# Mutating a minibinder against a Fic family protein

The target is a Fic family protein from Providencia alcalifaciens.

Target sequence: MRDKKNLTVDMVKDFHRYVMLGALPKYCGLFRDHEVRVLGASFKPAQPWDIPGKVSALVDWFNQKSTTHPIENASIFHAAFDTIHPISDGNGRTGRLLMNYMLVKAGYWPVNIRYAEDRLRYYDALSEFNKTGKADALTTLVAKRAKDQLDYCIHIARQKDLVRLVGIER

Starting binder sequence: HFFFSFFFSSERGRFLLSKLEELRKNGLEDAIEKIEKIADELVEKNIDPEEIFIILYAIARDIEWDLEDRRRRRR

Co-folded model of the target and the binder:
């Protein structure tokens, strides 16, 4: 890993503020202070008094050296963050930003979880982690989309090289 | 707007600009304006360009997610 900068809890809070785009200015960058219920979920999000400790532990876990593949680590982080559910709104957006931050720091391009194609599989994978602690389904989806993104970047690069090589202007 | 041009001459910058052009083609000029304002703030704070790219891409992607979600609910 070329990046020596550790993830911090303050970065998690800042990322929440960024994804909210100015909405809810009094709550942006703050952990929730009340209980919430995730519609359709059988799990209970963290109690408010447990949130700081759980988020800190997740961040510490991520900052430890690991032999586990970066895609799996980023997927586990996202699923665990979603299970803790530490903010009142924007947990999905914040979790996806954090996951992509980790992926780009590991040398990948950001992945695109496609709403029309992946929505059910994505939510099922998050639910599976919450119920079983296993991130295999989410890791598989993220790996597939990371590969798709790499293939797209290679395609764009080859198009530019072909135009330069043969002198075709379009 | 010129902060975009000077910061995103790289491959990642051009990739982000392509994503923003997709939002423009879908009539989302107000969202683009908000993204540009955030970019200016991040530049003023000397945030690493790689982090700026990640943040702006994620915001643009989530706007697309919201549009698709609304379309399904309106059906």
């Amino acid at each position: 890993m070329r990046d020596k900068k550790n993830l911090t809890v303050d970065m998690v809070k800042d990322f929440h503020r960024y994804v909210m785009l100015g909405a809810l200015p009094k709550y942006c960058g703050l952990f929730r202070d009340h209980e919430v219920r995730v519609l359709g979920a059988s799990f209970k999000p963290a109690q408010p008094w447990d949130i700081p400790g759980k988020v800190s532990a997740l961040v510490d876990w991520f900052n430890q050296k690991s032999t586990t593949h970066p895609i799996e680590n980023a997927s586990i982080f996202h699923a665990a963050f979603d299970t803790i559910h530490p903010i009142s709104d924007g947990n999905g957006r914040t979790g996806r930003l954090l996951m992509n931050y980790m992926l780009v720091k590991a040398g990948y391009w950001p992945v695109n979880i496609r709403y029309a194609e992946d929505r059910l599989r994505y939510y099922d994978a998050l639910s599976e982690f919450n119920k079983t602690g296993k991130a295999d389904a989410l890791t598989t989806l993220v790996a597939k989309r990371a590969k798709d993104q790499l293939d797209y970047c290679i395609h764009i690069a080859r198009q530019k090289d072909l135009v330069r090589l043969v002198g075709i202007e379009r | 707007h010129f902060f975009f041009s000077f910061f995103f001459s790289s491959e990642r910058g051009r990739f982000l600009l392509s994503k923003l052009e997709e939002l423009r083609k879908n009539g989302l000029e107000d969202a683009i304006e908000k993204i540009e304002k955030i970019a200016d703030e991040l530049v003023e704070k000397n945030i690493d360009p790689e982090e700026i790219f990640i943040i702006l891409y994620a915001i643009a992607r989530d706007i697309e997610w919201d549009l698709e979600d609304r379309r399904r609910r309106r059906r």

All structures and binding outcomes here are computer predictions, not measurements.

## Mutant 1

Q: How does the binder mutation A58→Q affect complex formation?

A: Complex formation is predicted to be strongly favoured. A58, in binder helix 4, touches only target L97. Glutamine keeps that contact, reaches target R96 and hydrogen-bonds to target N100, so its length and amide tip probably suit this partly polar site. Binder E50 also gains a salt bridge to target K105. This mutant becomes the baseline.

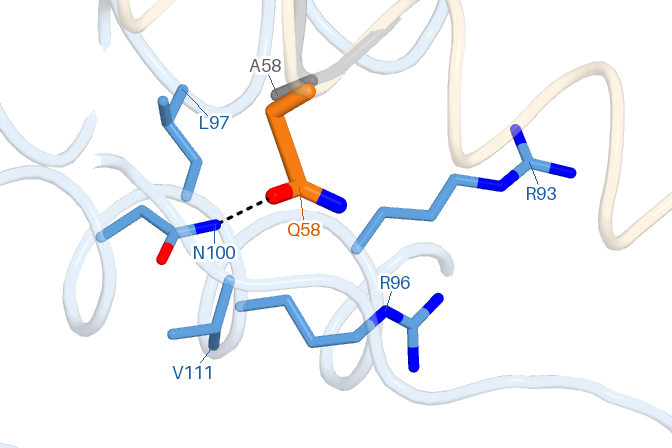
A58→Q beside target R96, L97 and N100, with the old side chain gray, the new one orange and target residues blue. These views use one predicted model apiece and draw its polar contacts as dashes; the discussion ignores those that don't recur across predictions.

## Mutant 2

Q: What happens to affinity with I54→V, I59→H and E64→Q, all in helix 4?

A: Predicted affinity rises. V54 retains target N100, Y101 and V104 and adds L97. H59 trades isoleucine's contacts with target Y18 and L21 for contact with V19 and a hydrogen bond to the Y18 backbone. Position 64 has no lasting contact either way. No single mutation can be credited, and all three join the baseline.

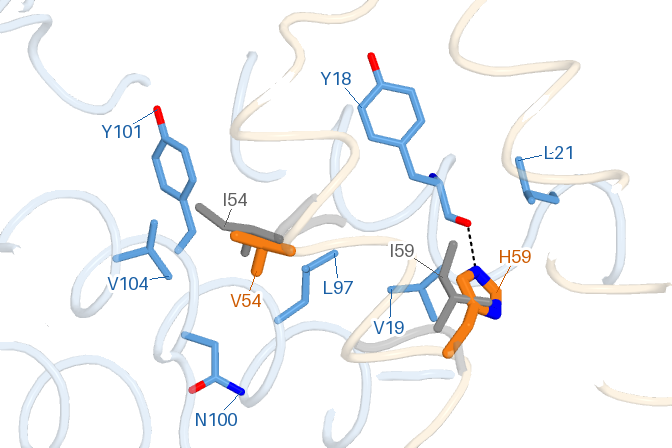
I54→V and I59→H among target Y18, V19, L97, N100, Y101 and V104.

## Mutant 3

Q: Do I38→F, Q58→L and D66→S improve binding?

A: No, predicted binding is much worse, and the binder cannot be placed reliably. In the baseline, I38 touches target L21, Q58 bonds to target N100 and D66 pairs with target R93. Leucine cannot make that hydrogen bond, nor serine that salt bridge, which may explain the loss. The baseline stays.

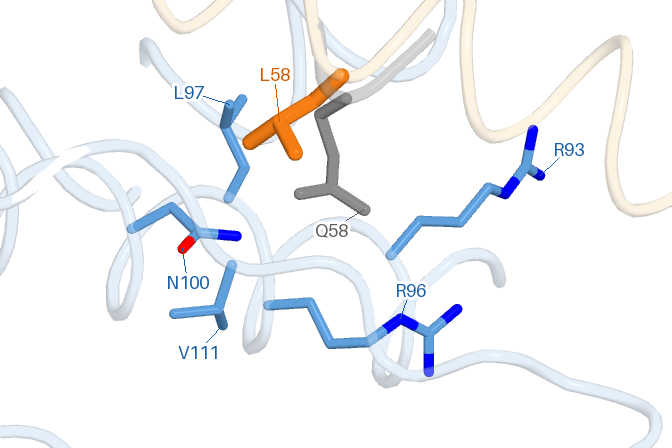
Q58→L near target R96, L97 and N100.

## Mutant 4

Q: What does E51→I do to complex formation?

A: It is predicted to leave it essentially unaffected. Glutamate in helix 4 already lies against target F15 and Y101, and isoleucine adds Y18. A hydrophobic side chain looks natural among these rings, but the extra contact brings no clear gain. E51 stays.

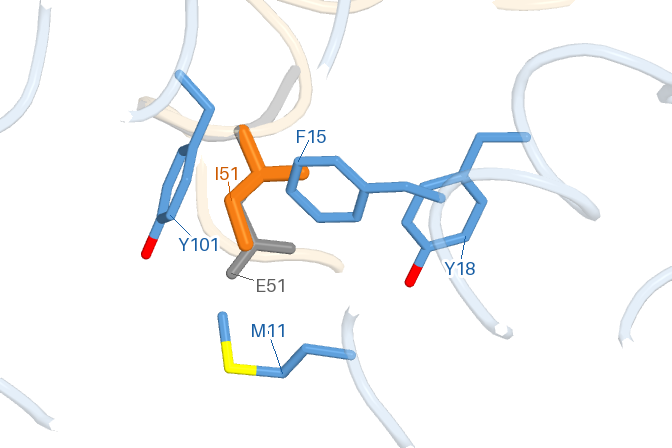
E51→I beside target F15, Y18 and Y101.

## Mutant 5

Q: How does affinity respond to E21→N, F53→Y and W65→L?

A: Predicted affinity falls sharply. In helix 4, W65 spans target I113, R114, Y115 and R119, while leucine reaches only R114. Y53 keeps target P110 but loses W109, and N21 merely grazes the target. Lost aromatic packing is a likely cause, and new salt bridges to target R114 do not make up for it. The baseline stands.

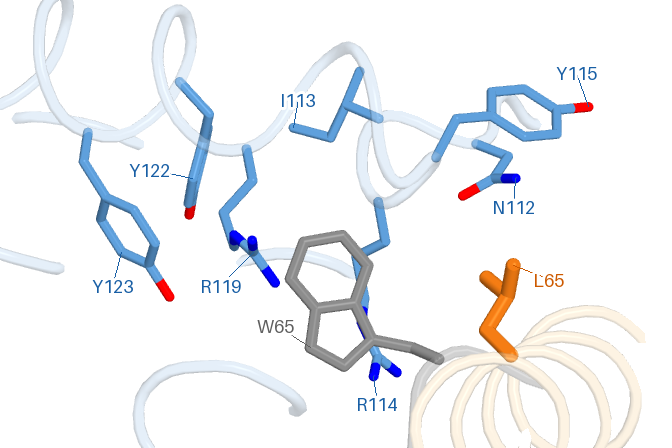
W65→L with target I113, R114, Y115 and R119.

## Mutant 6

Q: Is binding improved by F15→N, E36→D and E68→Y?

A: No, it is predicted to be far weaker. Binder F15, in helix 2, nestles among target W109, P110, Q149, Y152 and C153. Asparagine keeps only W109 and a hydrogen bond to Q149, probably a poor exchange on this largely nonpolar patch. Y68 still meets target Y115, adding a backbone hydrogen bond, and position 36 stays clear of the target. None is kept.

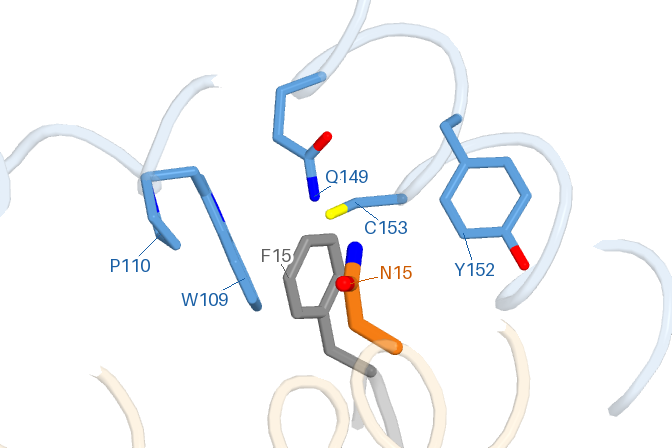
F15→N facing target W109, P110, Q149, Y152 and C153.

## Mutant 7

Q: What is the effect of E21→W, I47→V and R61→I on complex formation?

A: Little change is predicted. I61 still touches target N112 but loses arginine's hydrogen bond to it, and binder Y57 lets go of target V111. V47, in a loop, sits more firmly against target Y18, while W21 finds no steady partner. The lost bonds seem dispensable, or else are offset. The baseline is unchanged.

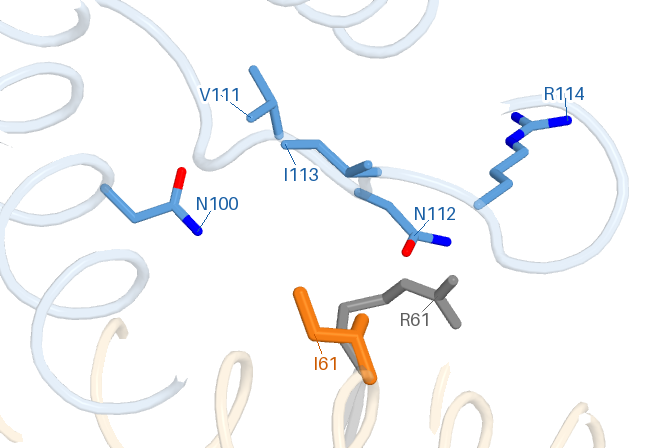
R61→I near target V111 and N112.

## Mutant 8

Q: What happens to affinity when F15→L, E51→I and I55→V are introduced?

A: Affinity is predicted to rise. L15 keeps all of phenylalanine's partners, so this patch apparently needs no ring. I51 again adds target Y18, V55 still touches target Y18 and L97, and binder L42 gains target L21. E51→I alone was neutral, and the similar contacts leave the source of the gain uncertain. All three enter the baseline.

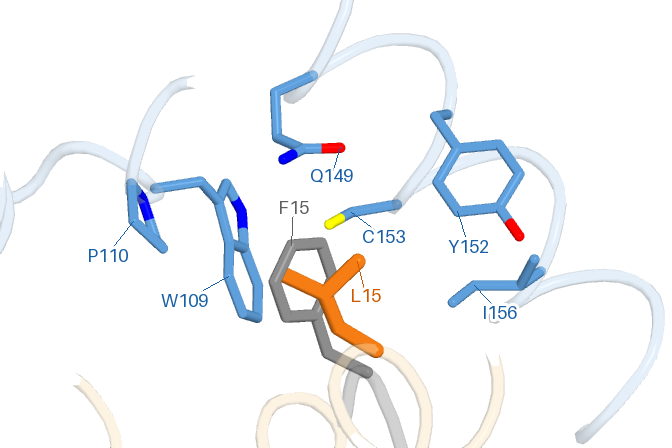
F15→L among target W109, P110, Q149, Y152 and C153.

## Mutant 9

Q: Do F53→I, W65→I and D69→G improve binding?

A: No, predicted binding is far worse, and the binder shifts position. I53 loses target W109 and P110. I65 retains only Y115 of tryptophan's broad target footprint, and G69 gives up aspartate's hydrogen bond to that tyrosine. Shrinking these helix 4 side chains probably removes too much support. The baseline stays.

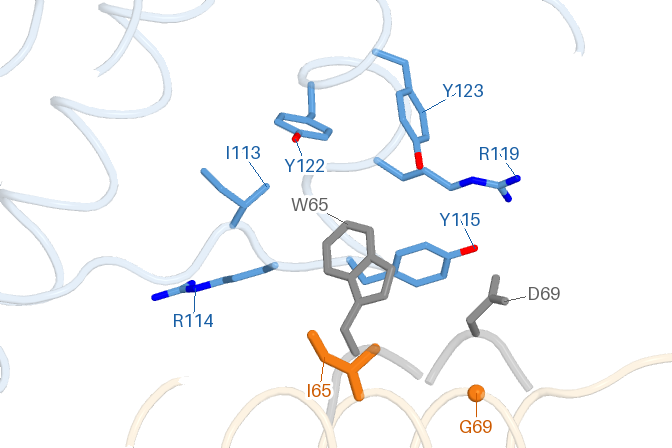
W65→I and D69→G beside target I113, R114, Y115, R119 and Y123.

## Mutant 10

Q: How does E68→M affect complex formation?

A: It is predicted to make little difference. Late in helix 4, glutamate and methionine both rest against target Y115, suggesting that this contact does not depend on charge. E68 is retained.

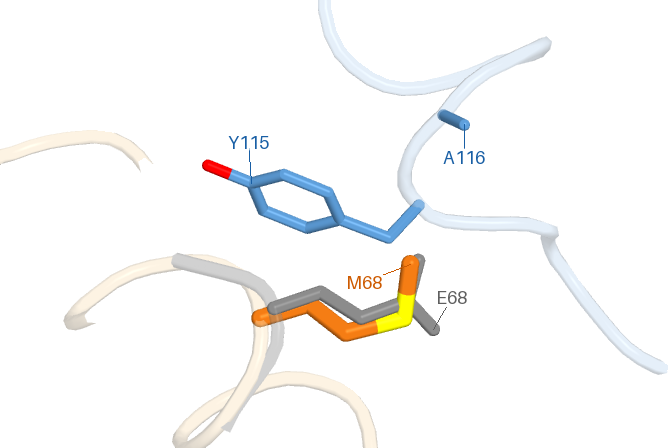
E68→M next to target Y115 and A116.

## Mutant 11

Q: What does E41→S do to affinity?

A: Predicted affinity holds about steady. E41, in helix 3, only brushes target L21, and serine makes no lasting contact, so there is probably little to lose. The baseline keeps E41.

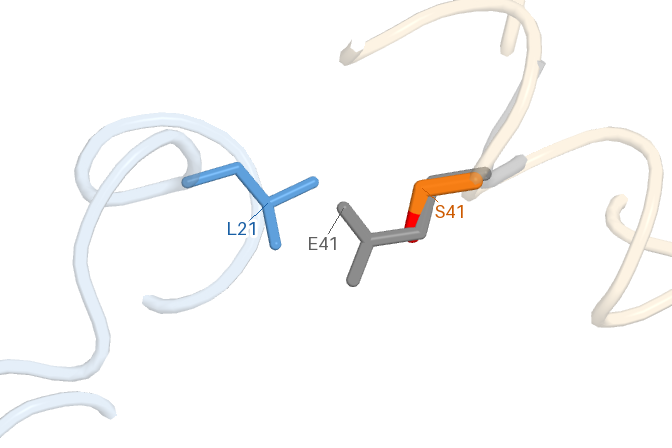
E41→S near target L21.

## Mutant 12

Q: Is binding improved by S10→F, V54→K and Q58→R?

A: No, it is predicted to be much worse, with no reliable bound arrangement. In the baseline, loop residue S10 just skims target K160, V54 sits among target L97, N100, Y101 and V104, and Q58 adjoins target R96. Lysine would put a charge in a mostly hydrophobic site, and arginine would face a like charge; either could be responsible. None is carried forward.

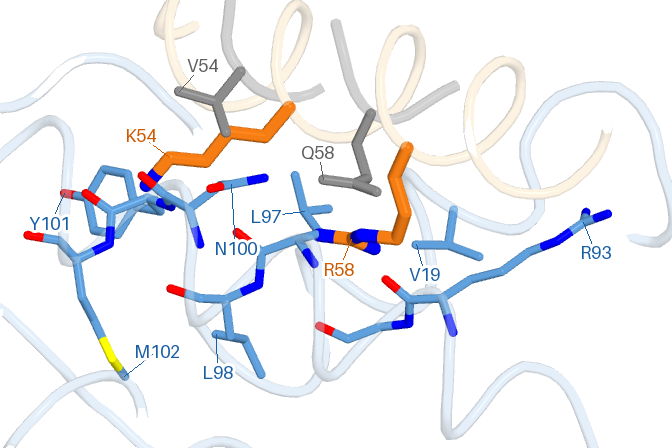
V54→K and Q58→R laid onto the baseline's pose, near target R93, L97, N100 and Y101.

## Mutant 13

Q: What do L15→M, D62→S and D69→N do to complex formation?

A: It is predicted to be strongly disfavoured. M15 holds target W109 and P110 but loses Q149, Y152 and C153. S62 forfeits the salt bridge to target R96, and N69 touches target Y115 without aspartate's hydrogen bond. Thinner packing and lost polar bonds may both contribute. The baseline stands.

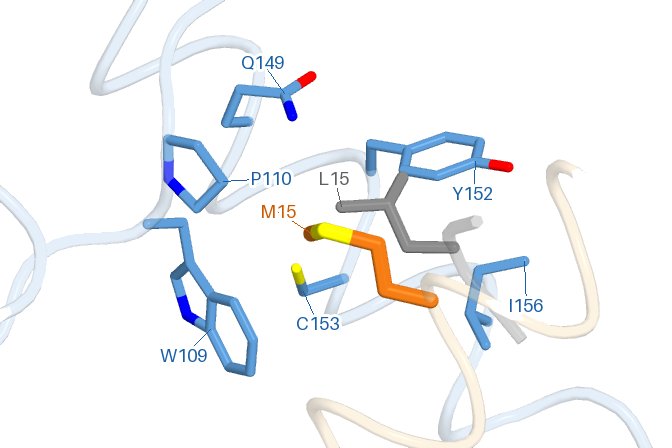
L15→M with target W109, P110, Q149, Y152 and C153.

## Mutant 14

Q: How does affinity respond to E11→L, Y57→S and E68→L?

A: Predicted affinity drops steeply. Y57, in helix 4, lies against target P110 and V111 and hydrogen-bonds to Q149 and the V111 backbone; serine only grazes P110. L11 adds target I156 and A157, and L68 keeps target Y115, so losing the tyrosine is the likeliest cause. The baseline stays.

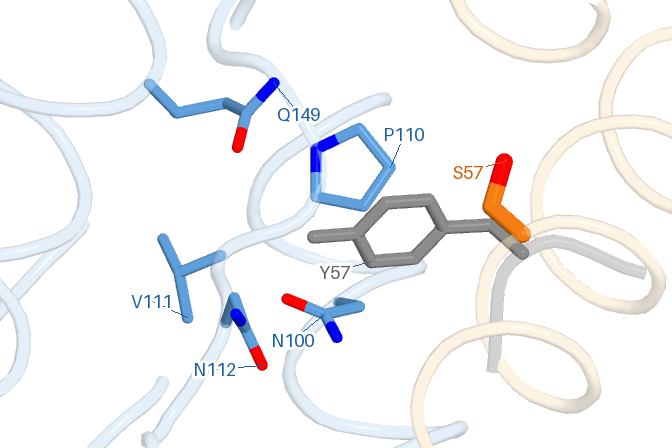
Y57→S beside target P110, V111 and Q149.

## Mutant 15

Q: Does R14→K improve binding?

A: No, it is predicted to be roughly neutral. This helix 2 residue keeps its positive charge and exchanges contact with target K160 for I156 and L162, apparently an even trade. R14 remains.

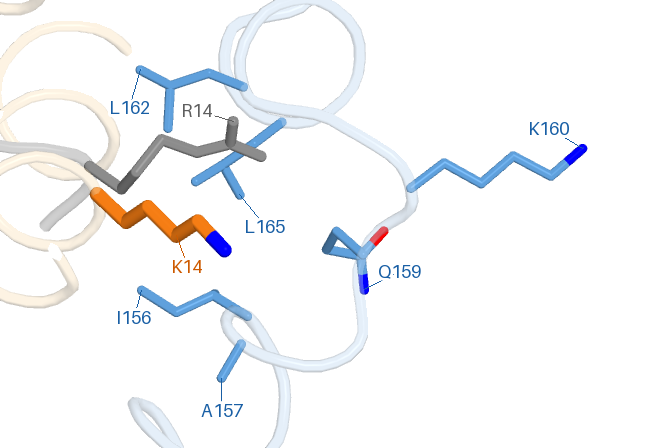
R14→K near target I156, K160 and L162.

## Mutant 16

Q: How do R12→K, R14→K and I51→N affect complex formation?

A: They are predicted to leave it about the same. K12 touches target W109 as arginine does, and K14 moves from target K160 to I156. N51 keeps target Y101 but loses F15 and Y18, while binder V55 picks up target F15. Position 51 again seems tolerant. The baseline is unchanged.

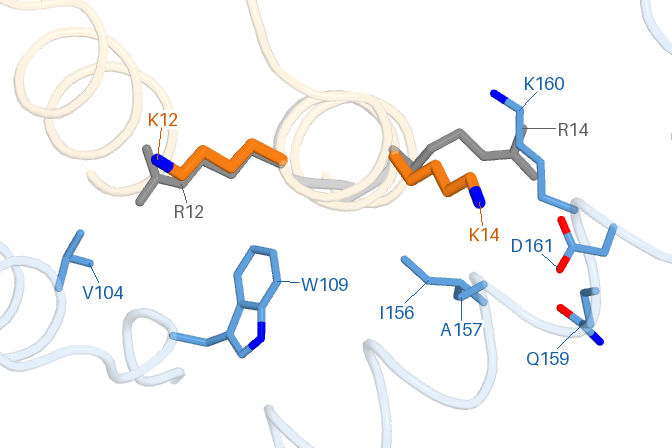
R14→K and R12→K with target W109, I156 and K160.

## Mutant 17

Q: What happens to affinity with L15→M, E50→A and Y57→L?

A: Predicted affinity falls a long way. M15 reaches only target W109 and Q149, and A50 loses the salt bridge to target K105. L57 touches target P110 but has no hydroxyl for tyrosine's hydrogen bonds. Any of these losses could matter, and none of the mutations is kept.

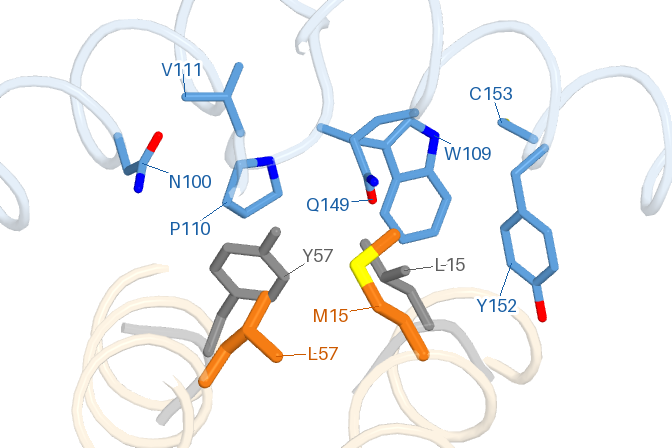
L15→M and Y57→L among target W109, P110, V111, Q149 and Y152.

## The best design

Mutant 8 is the best overall, with a confidently modelled interface and far better predicted binding than the starting design. It carries F15→L, E51→I, I54→V, I55→V, A58→Q, I59→H and E64→Q.

Final sequence: HFFFSFFFSSERGRLLLSKLEELRKNGLEDAIEKIEKIADELVEKNIDPEIIFVVLYQHARDIQWDLEDRRRRRR

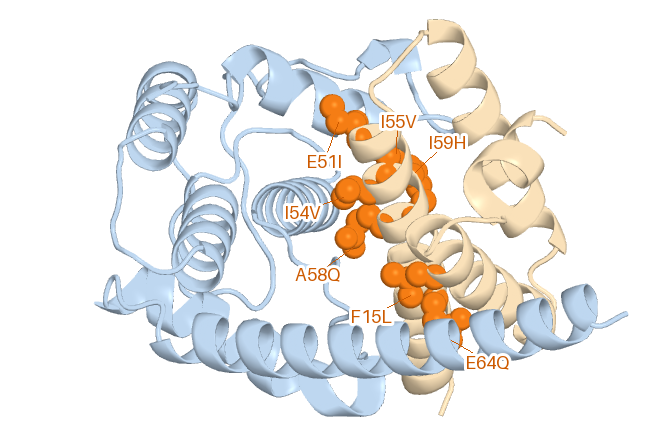
The final complex, with the target pale blue, the binder pale orange and side chains that differ from the start as orange spheres.

## What this target wants

The predictions favour an interface carried by binder helix 4, with support from helix 2. The clearest preference is glutamine at binder position 58, bonding to target N100. The other preferences are inferred from mutations made in groups.

Around target W109, P110 and Y152, the predictions favour leucine or phenylalanine at binder position 15, together with F53 and Y57. Binder W65 covers the target surface around Y115. Valines at binder positions 54 and 55 suit the patch around target L97, with binder H59 bonding to the target Y18 backbone. Acidic binder residues E50, D62 and D66 pair with target K105, R96 and R93 respectively, and binder D69 bonds to target Y115.

Binder positions 12, 14, 41, 51, 61 and 68 appear to tolerate some change. The predictions argue against shrinking the binder's aromatics at 57 and 65, placing asparagine or methionine at 15, putting positive charge at 54 or 58, or removing the acids that meet the target's basic residues.